# A nanobody against a bacterial copper-binding protein

The target is a copper-binding protein from Pseudomonadota, and the sequence shown may be one domain of it.

Target sequence: MQKRLALAALAATLWLGTVHAQGDDYTDGEVRKVDKANGKITLKHGEIRNLDMPGMTMVFTVTNKAQLDQVQPGDKVSFKAASEGGKMVVIDLRAADVAAKP

The site consists of β-strands and adjoining loops. It includes the target's methionine-rich stretch from D52 to V59, the basic pair R32 and K33, and nearby T42 and M88.

Starting nanobody: QVQLVESGGGSVQPGGSLRLSCVVSGYTFRIEQRGWFRQVPGKGLEWVSGIYTESGSTYYADSVKGRFTISQDNAKNTVYLQMNSLKPEDTAMYYCAAVVDEDGDGQLDQYWGKGTQVTVSS

In silico complex, binder last:
């Protein structure tokens, strides 16, 4: 049984004080391949709640191809994913905190 | 080149069962994982289930958990999806996908089959 902090409560955020992350749907991931020519990125990612996907490795089409210029395999990223038409897409891609995990 | 061919789709009544198969052919250094996706008319692509090749670990979307079972026969490069207790909302084109390290350099890519139709209706 996984412990989810999937707090759907806007007012309940006052209990534990967690209000950020609501509606952002950003996921952490690690870049495993960048295909700039085809606008694709392979990510080993954590749970994507808005797509009901657990942590796995997946190839996404990136809607803003310029964001691929800022990443390389091995980089940690934060991204927002969606399912559009017949594709899994990344609609925003950001570098993760460069301070890195301890 | 890697190719995926699905089979086993068809029409069944609600409560029925189907078993999908997907054969991966062509050379690749390593298949990391395989899975099933579906596209319901009028909706986007939806992830259904996945399996890691080496560990055999399985994963399911909440909408199918307890009804669908993914399995693999690695000697035949085949992955299966046993679909039980089918509902009308399971009607979709089902696609097999494989995540591979084609050249052994740790860069992963993904290949898709052409899909097999599953229709659940009275």
């Amino acid at each position: 049984m996984q412990k989810r902090l999937a707090l759907a409560a806007l007012a309940a955020t006052l209990w534990l004080g967690t209000v950020h992350a609501q509606g952002d749907d950003y996921t952490d991931g690690e870049v495993r391949k960048v295909d700039k020519a085809n606008g694709k990125i392979t990510l080993k990612h954590g749970e994507i709640r808005n797509l009901d996907m657990p942590g796995m490795t997946m190839v996404f089409t990136v809607t803003n191809k310029a964001q691929l210029d800022q990443v390389q395999p091995g980089d940690k990223v934060s991204f927002k994913a969606a399912s559009e038409g017949g594709k899994m897409v990344v609609i925003d891609l950001r570098a993760a905190d460069v301070a890195a995990k301890p | 080149q890697v190719q995926l061919v699905e089979s086993g789709g068809g029409s069944v009544q609600p409560g029925g069962s189907l078993r999908l198969s997907c054969v991966v052919s062509g050379y690749t250094f390593r298949i990391e994982q395989r899975g099933w996706f579906r596209q319901v008319p009028g909706k986007g692509l939806e992830w259904v289930s996945g399996i890691y090749t080496e560990s055999g670990s399985t994963y399911y979307a909440d909408s199918v958990k307890g009804r669908f079972t993914i399995s693999q026969d690695n000697a035949k490069n085949t992955v299966y999806l046993q679909m039980n207790s089918l509902k009308p909302e399971d009607t979709a084109m089902y696609y097999c996908a494989a995540v591979v390290d084609e050249d052994g350099d740790g860069q992963l890519d993904q290949y898709w089959g052409k899909g097999t139709q599953v229709t659940v209706s009275s």

Residues are numbered sequentially along each chain, without an antibody numbering scheme. The nanobody meets the site with its framework and its three binding loops, CDR1 to CDR3. All structures and outcomes here are computed predictions, and none has been measured. Each variant is built on the current lead, initially the starting nanobody, and compared with it.

## Y52R/L108G

The predicted effect of Y52R/L108G is strongly negative. In the current lead, Y52 of CDR2 only grazes target G55 to T57, while L108 of CDR3 rests against target T57 and hydrogen-bonds through its backbone to target T42. The variant cannot be placed reliably. Glycine may loosen CDR3, but the two replacements cannot be judged separately.

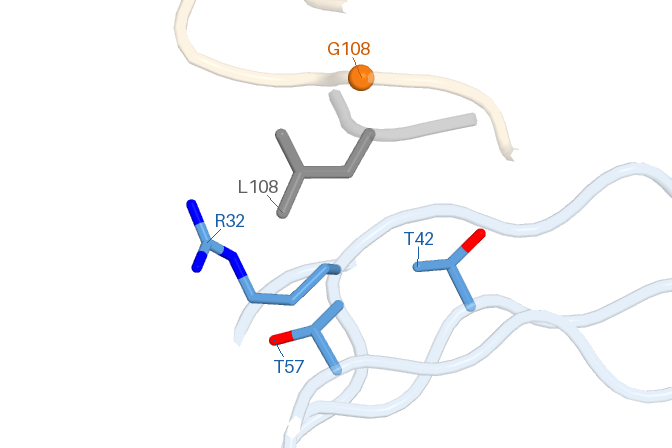
L108G overlaid on the earlier pose, with the old side chain gray, the replacement orange, and target R32, T42 and T57 blue. The close-ups each come from a single predicted structure, whose polar contacts are dashed; the discussion ignores those that don't recur across predictions.

## E32R/Y52Q/L108F

E32R/Y52Q/L108F is a far poorer predicted binder. Binder E32 and Y52 originally brush target T57, and L108 packs against it. No dependable pose remains, perhaps because of added positive charge near target R32 or a bulky ring at binder position 108.

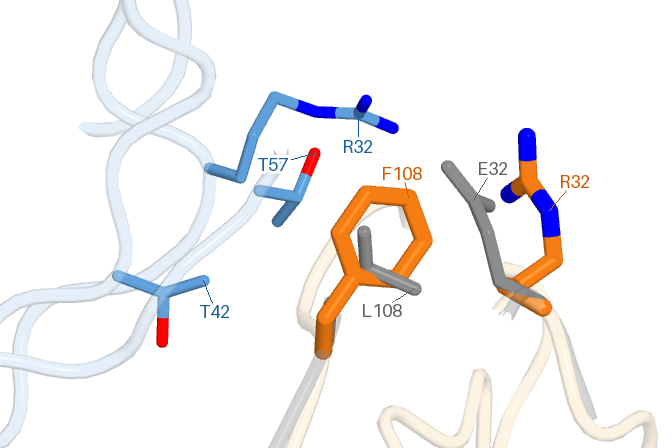
L108F and E32R overlaid on the earlier pose, near target R32, T42 and T57.

## Q33F/D109Q

With Q33F/D109Q, the modelled interface deteriorates sharply. Binder Q33 in CDR1 hydrogen-bonds to the backbone of target T57, and D109 in CDR3 forms a salt bridge with target K33. Phenylalanine cannot make that hydrogen bond and glutamine lacks the charge, so either could explain the variant's uncertain placement.

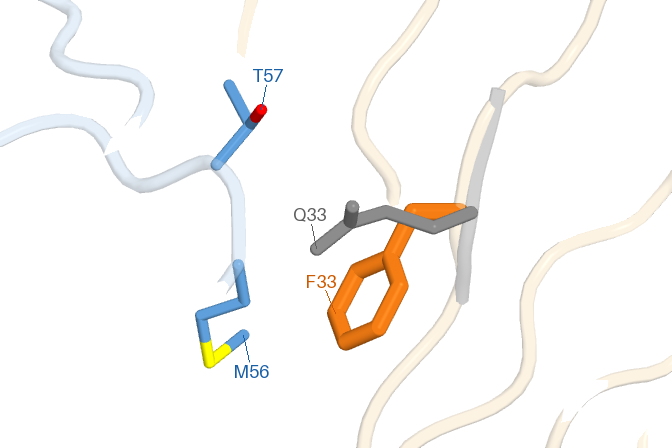
Q33F superimposed on the earlier pose, beside target M56 and T57.

## V99A/D109T

V99A/D109T has a large negative predicted effect. Both replacements lie in CDR3, where V99 only skims target T57 and D109 pairs with target K33. No convincing pose emerges. Losing the charge seems the likelier cause, though this variant does not isolate it.

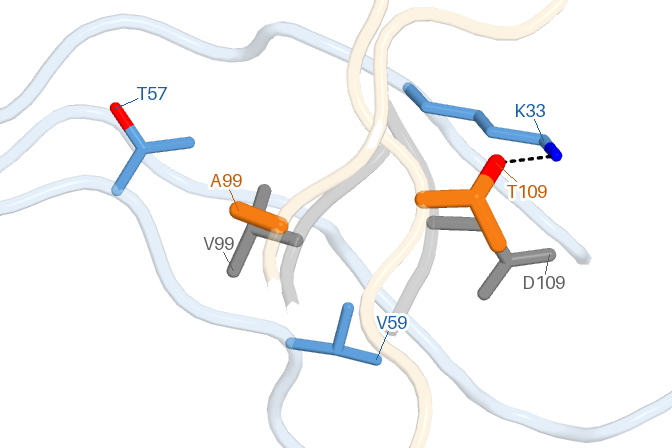
D109T and V99A with target K33, T57 and V59.

## Y59N

The predicted effect of Y59N, in CDR2, is neutral. Asparagine lies against target P54 as tyrosine does, suggesting that this contact needs no aromatic ring. A backbone hydrogen bond also appears between binder L108 and target R32, without evident benefit, and the replacement is not kept.

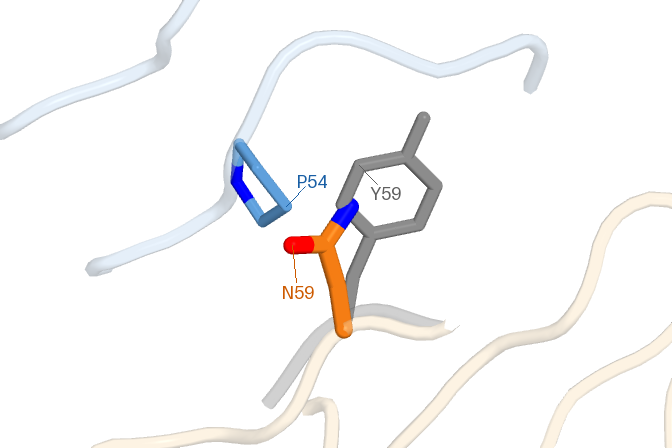
Y59N beside target P54.

## L108Q/Q110W

L108Q/Q110W makes a much poorer predicted binder. In the current lead, L108 contacts target T42 and T57, while Q110 of CDR3 lies against target V59 and hydrogen-bonds to its backbone. The variant has no trustworthy pose. Tryptophan may fit badly where a slender amide reaches the backbone, although L108Q could also contribute.

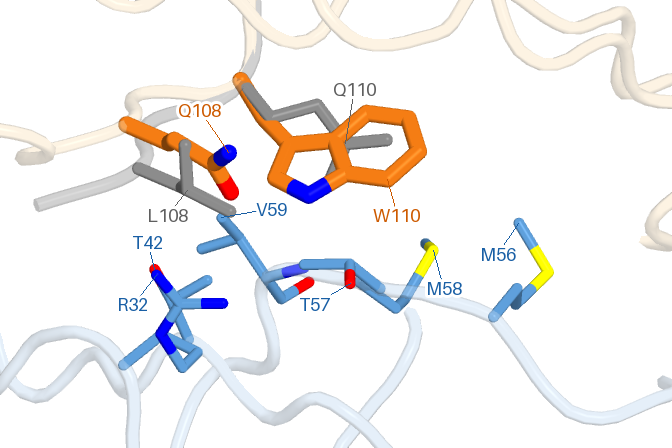
L108Q and Q110W overlaid on the earlier pose, with target R32, T42 and M56 to V59.

## Y59W/Q107E/Q110M

The modelled interface deteriorates with Y59W/Q107E/Q110M. The original residues touch target P54, K33 and V59, respectively, but the new contacts cannot be assigned reliably. Glutamate in CDR3 might be expected to suit target K33, yet any benefit is outweighed, possibly because methionine cannot reproduce the hydrogen bond of binder Q110.

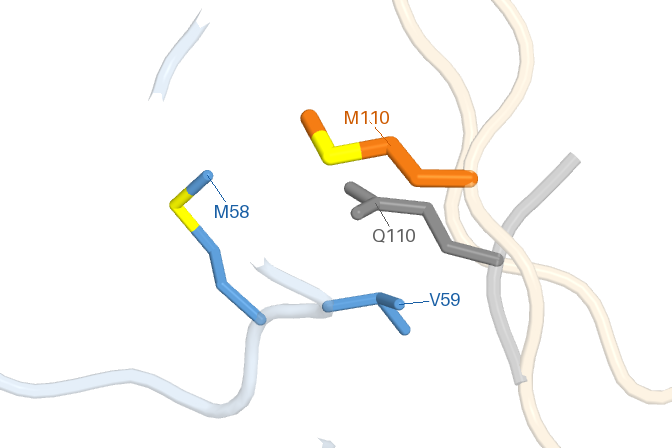
Q110M with target M58 and V59.

## Y59K

Y59K leaves the modelled interface about as good as before. Lysine, like tyrosine and asparagine, rests on target P54, so this contact appears to accept quite different side chains. The starting nanobody remains the current lead.

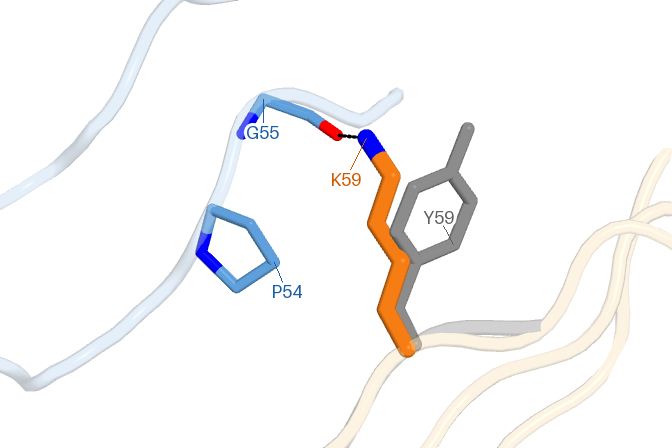
Y59K near target P54 and G55.

## Q33E/Y52S

Q33E/Y52S is a better predicted binder and becomes the current lead. Binder E33 preserves the hydrogen bond to the backbone of target T57, while the small S52 gives up tyrosine's glancing contacts. A carboxylate may accept that bond more effectively, or removing the ring may ease the fit, but neither replacement can take sole credit.

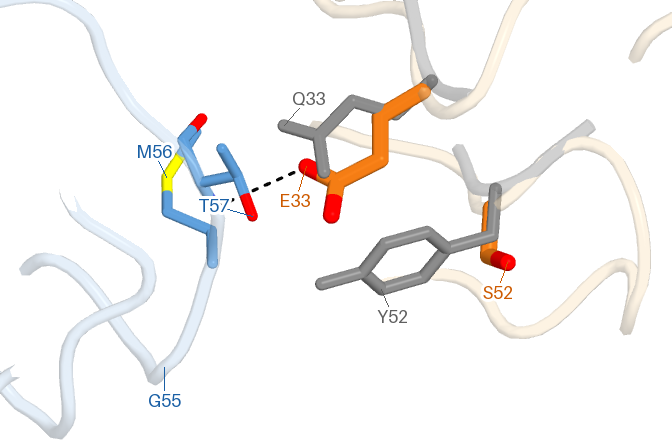
Q33E and Y52S with target G55, M56 and T57.

## Y59N/D103Y/L108S

The modelled interface improves with Y59N/D103Y/L108S, and all three replacements are carried forward. Binder N59 still meets target P54, and CDR3 position 103 makes no lasting contact before or after. Binder S108 sheds leucine's packing against target R32 and T57 but retains its backbone bond to target T42. Leucine's bulk thus appears dispensable, although these contacts do not explain the gain.

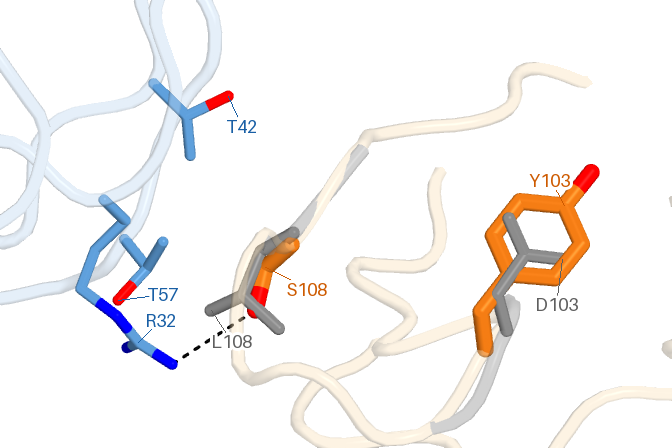
L108S and D103Y with target R32, T42 and T57.

## G106R/Q110N

For G106R/Q110N, the predicted effect is strongly negative. G106 in CDR3 bonds through its backbone to target R32, and binder Q110 lies across target M58 and V59, bonding to the latter's backbone. The variant finds no reliable placement. Arginine may distort the loop, and asparagine may be too short to stand in for glutamine.

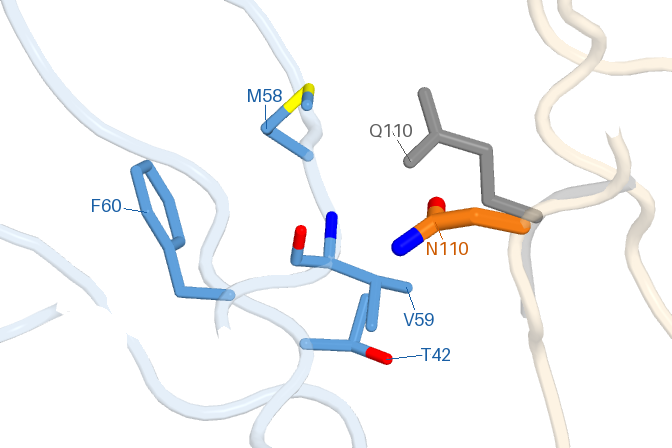
Q110N superimposed on the earlier pose, with target T42, M58, V59 and F60.

## E33T/Q110M

E33T/Q110M is a far poorer predicted binder. Unlike glutamate, binder T33 holds no steady contact with the target. M110 still packs against target M58 and V59 but loses the backbone hydrogen bond, suggesting that packing alone is insufficient. Elsewhere, binder D109 loses its salt bridge to target K33, and framework W112 leaves target M58.

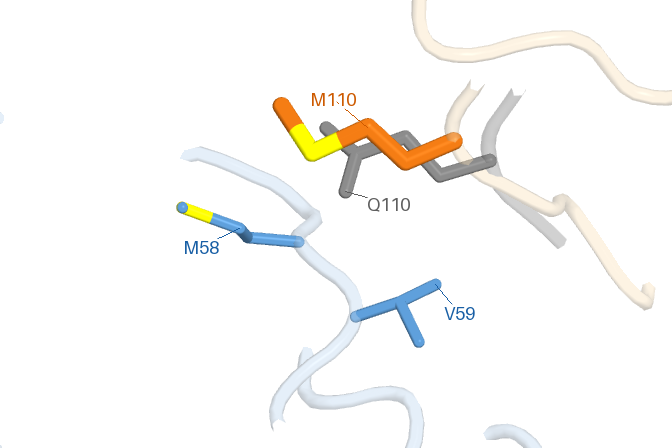
Q110M beside target M58 and V59.

## E33R/V99S

The modelled interface deteriorates greatly with E33R/V99S. Binder E33 and V99 both lean on target T57 in the current lead, with E33 also bonding to its backbone. The variant's pose is uncertain. Arginine puts a long, positive hydrogen-bond donor in place of an acceptor, and serine removes nonpolar surface; either may matter.

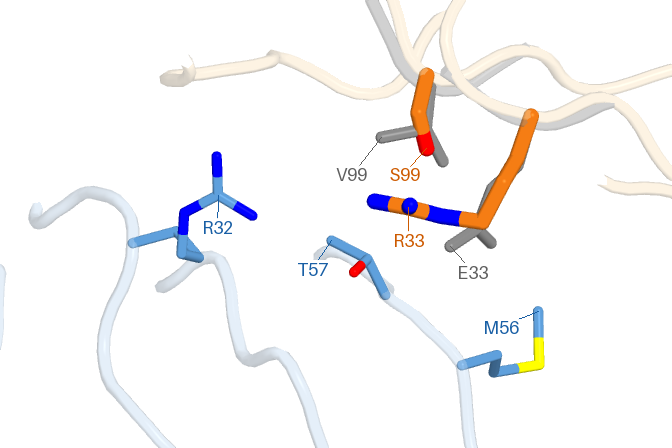
E33R and V99S overlaid on the earlier pose, near target R32, M56 and T57.

## G106T

G106T alone has a large negative predicted effect. Glycine's backbone bonds to target R32, whereas threonine yields no dependable pose. Threonine has the same backbone groups, so the loop probably needs glycine's small size or conformational freedom, which would also fit the result with G106R.

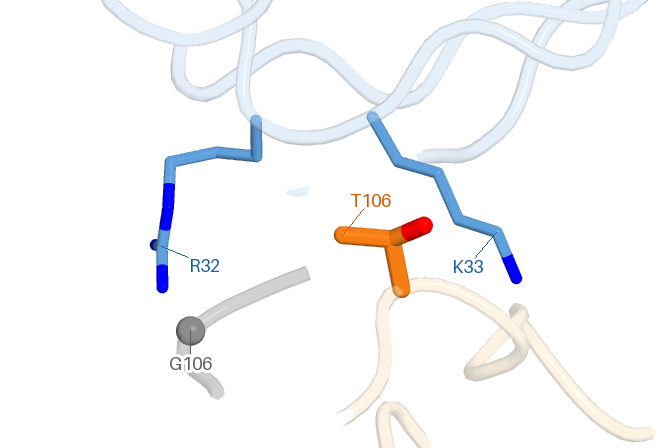
G106T superimposed on the earlier pose, with target R32 and K33.

## S108F/D109N

S108F/D109N gives a much poorer predicted binder. Binder F108 packs against target T42 and V59 but lacks serine's backbone bond, and N109 trades the salt bridge with target K33 for a hydrogen bond to target K40. Binder E33 also loses its bond to target T57, and W112 its contact with target M58. The new contacts seem to come at the cost of a shifted fit.

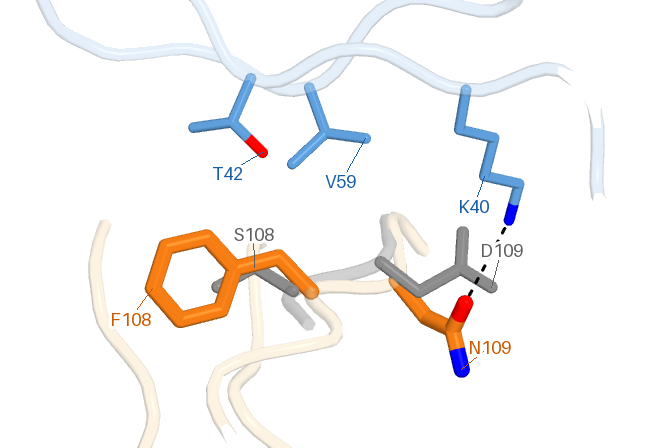
S108F and D109N with target K40, T42 and V59, the earlier binder overlaid on the new pose.

## D109A

With D109A, the modelled interface deteriorates severely. Alanine removes the carboxylate that pairs with target K33, and the nanobody can no longer be placed with confidence. This single replacement supports the inference that the salt bridge also matters in the variants carrying glutamine, threonine or asparagine here.

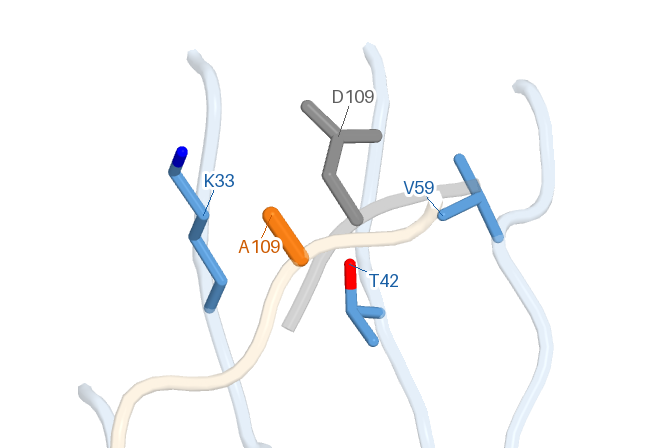
D109A with target K33, T42 and V59.

## S52K

The predicted effect of S52K is positive, and the replacement is kept. Where serine makes no stable contact, lysine extends from CDR2 to hydrogen-bond with the backbone of target G55. Its long, flexible chain probably brings a donor within reach of a carbonyl that serine cannot engage. Arginine might do likewise, but it appears only alongside L108G, which obscures its own effect.

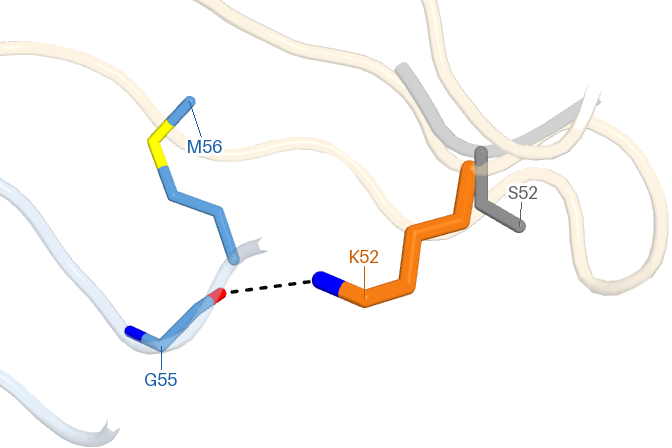
S52K beside target G55 and M56.

## The resulting nanobody

The best design carries Q33E/Y52K/Y59N/D103Y/L108S relative to the start. It is a far better predicted binder, with a confidently modelled interface.

Final sequence: QVQLVESGGGSVQPGGSLRLSCVVSGYTFRIEERGWFRQVPGKGLEWVSGIKTESGSTNYADSVKGRFTISQDNAKNTVYLQMNSLKPEDTAMYYCAAVVDEYGDGQSDQYWGKGTQVTVSS

In this complex, binder E33 hydrogen-bonds to both the backbone and the side chain of target T57 and touches target M56. Target R32 forms a salt bridge with binder E32 and a hydrogen bond with the side chain of binder S108.

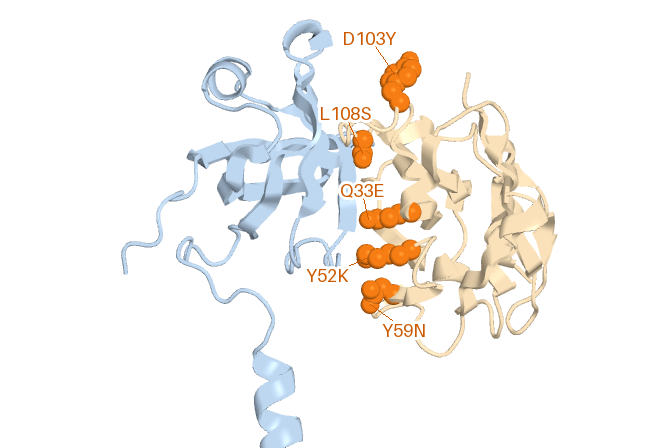
The whole final complex, with the target pale blue, the binder pale orange and side chains that differ from the start as orange spheres.

## What this target wants from a binder

The predictions favor polar side chains long enough to reach the target's exposed backbone: binder K52 for target G55, E33 for target T57 and Q110 for target V59. They also favor acidic partners for the target's basic pair, most clearly binder D109 for target K33 and, less certainly, E32 for target R32. CDR3 fares best with glycine at 106, and the best design has a small, polar serine at 108.

Framework F37, W47 and W112 cover the target's methionines, suggesting a role for aromatic side chains there, although no variant tests them. Binder position 59 is permissive, accepting tyrosine, asparagine or lysine.

The predictions argue most directly against removing the charge at binder position 109 or adding a side chain at 106. On evidence from combined replacements only, they also disfavor phenylalanine or glycine at 108, aromatic, short or basic residues at 33, and giving up glutamine at 110.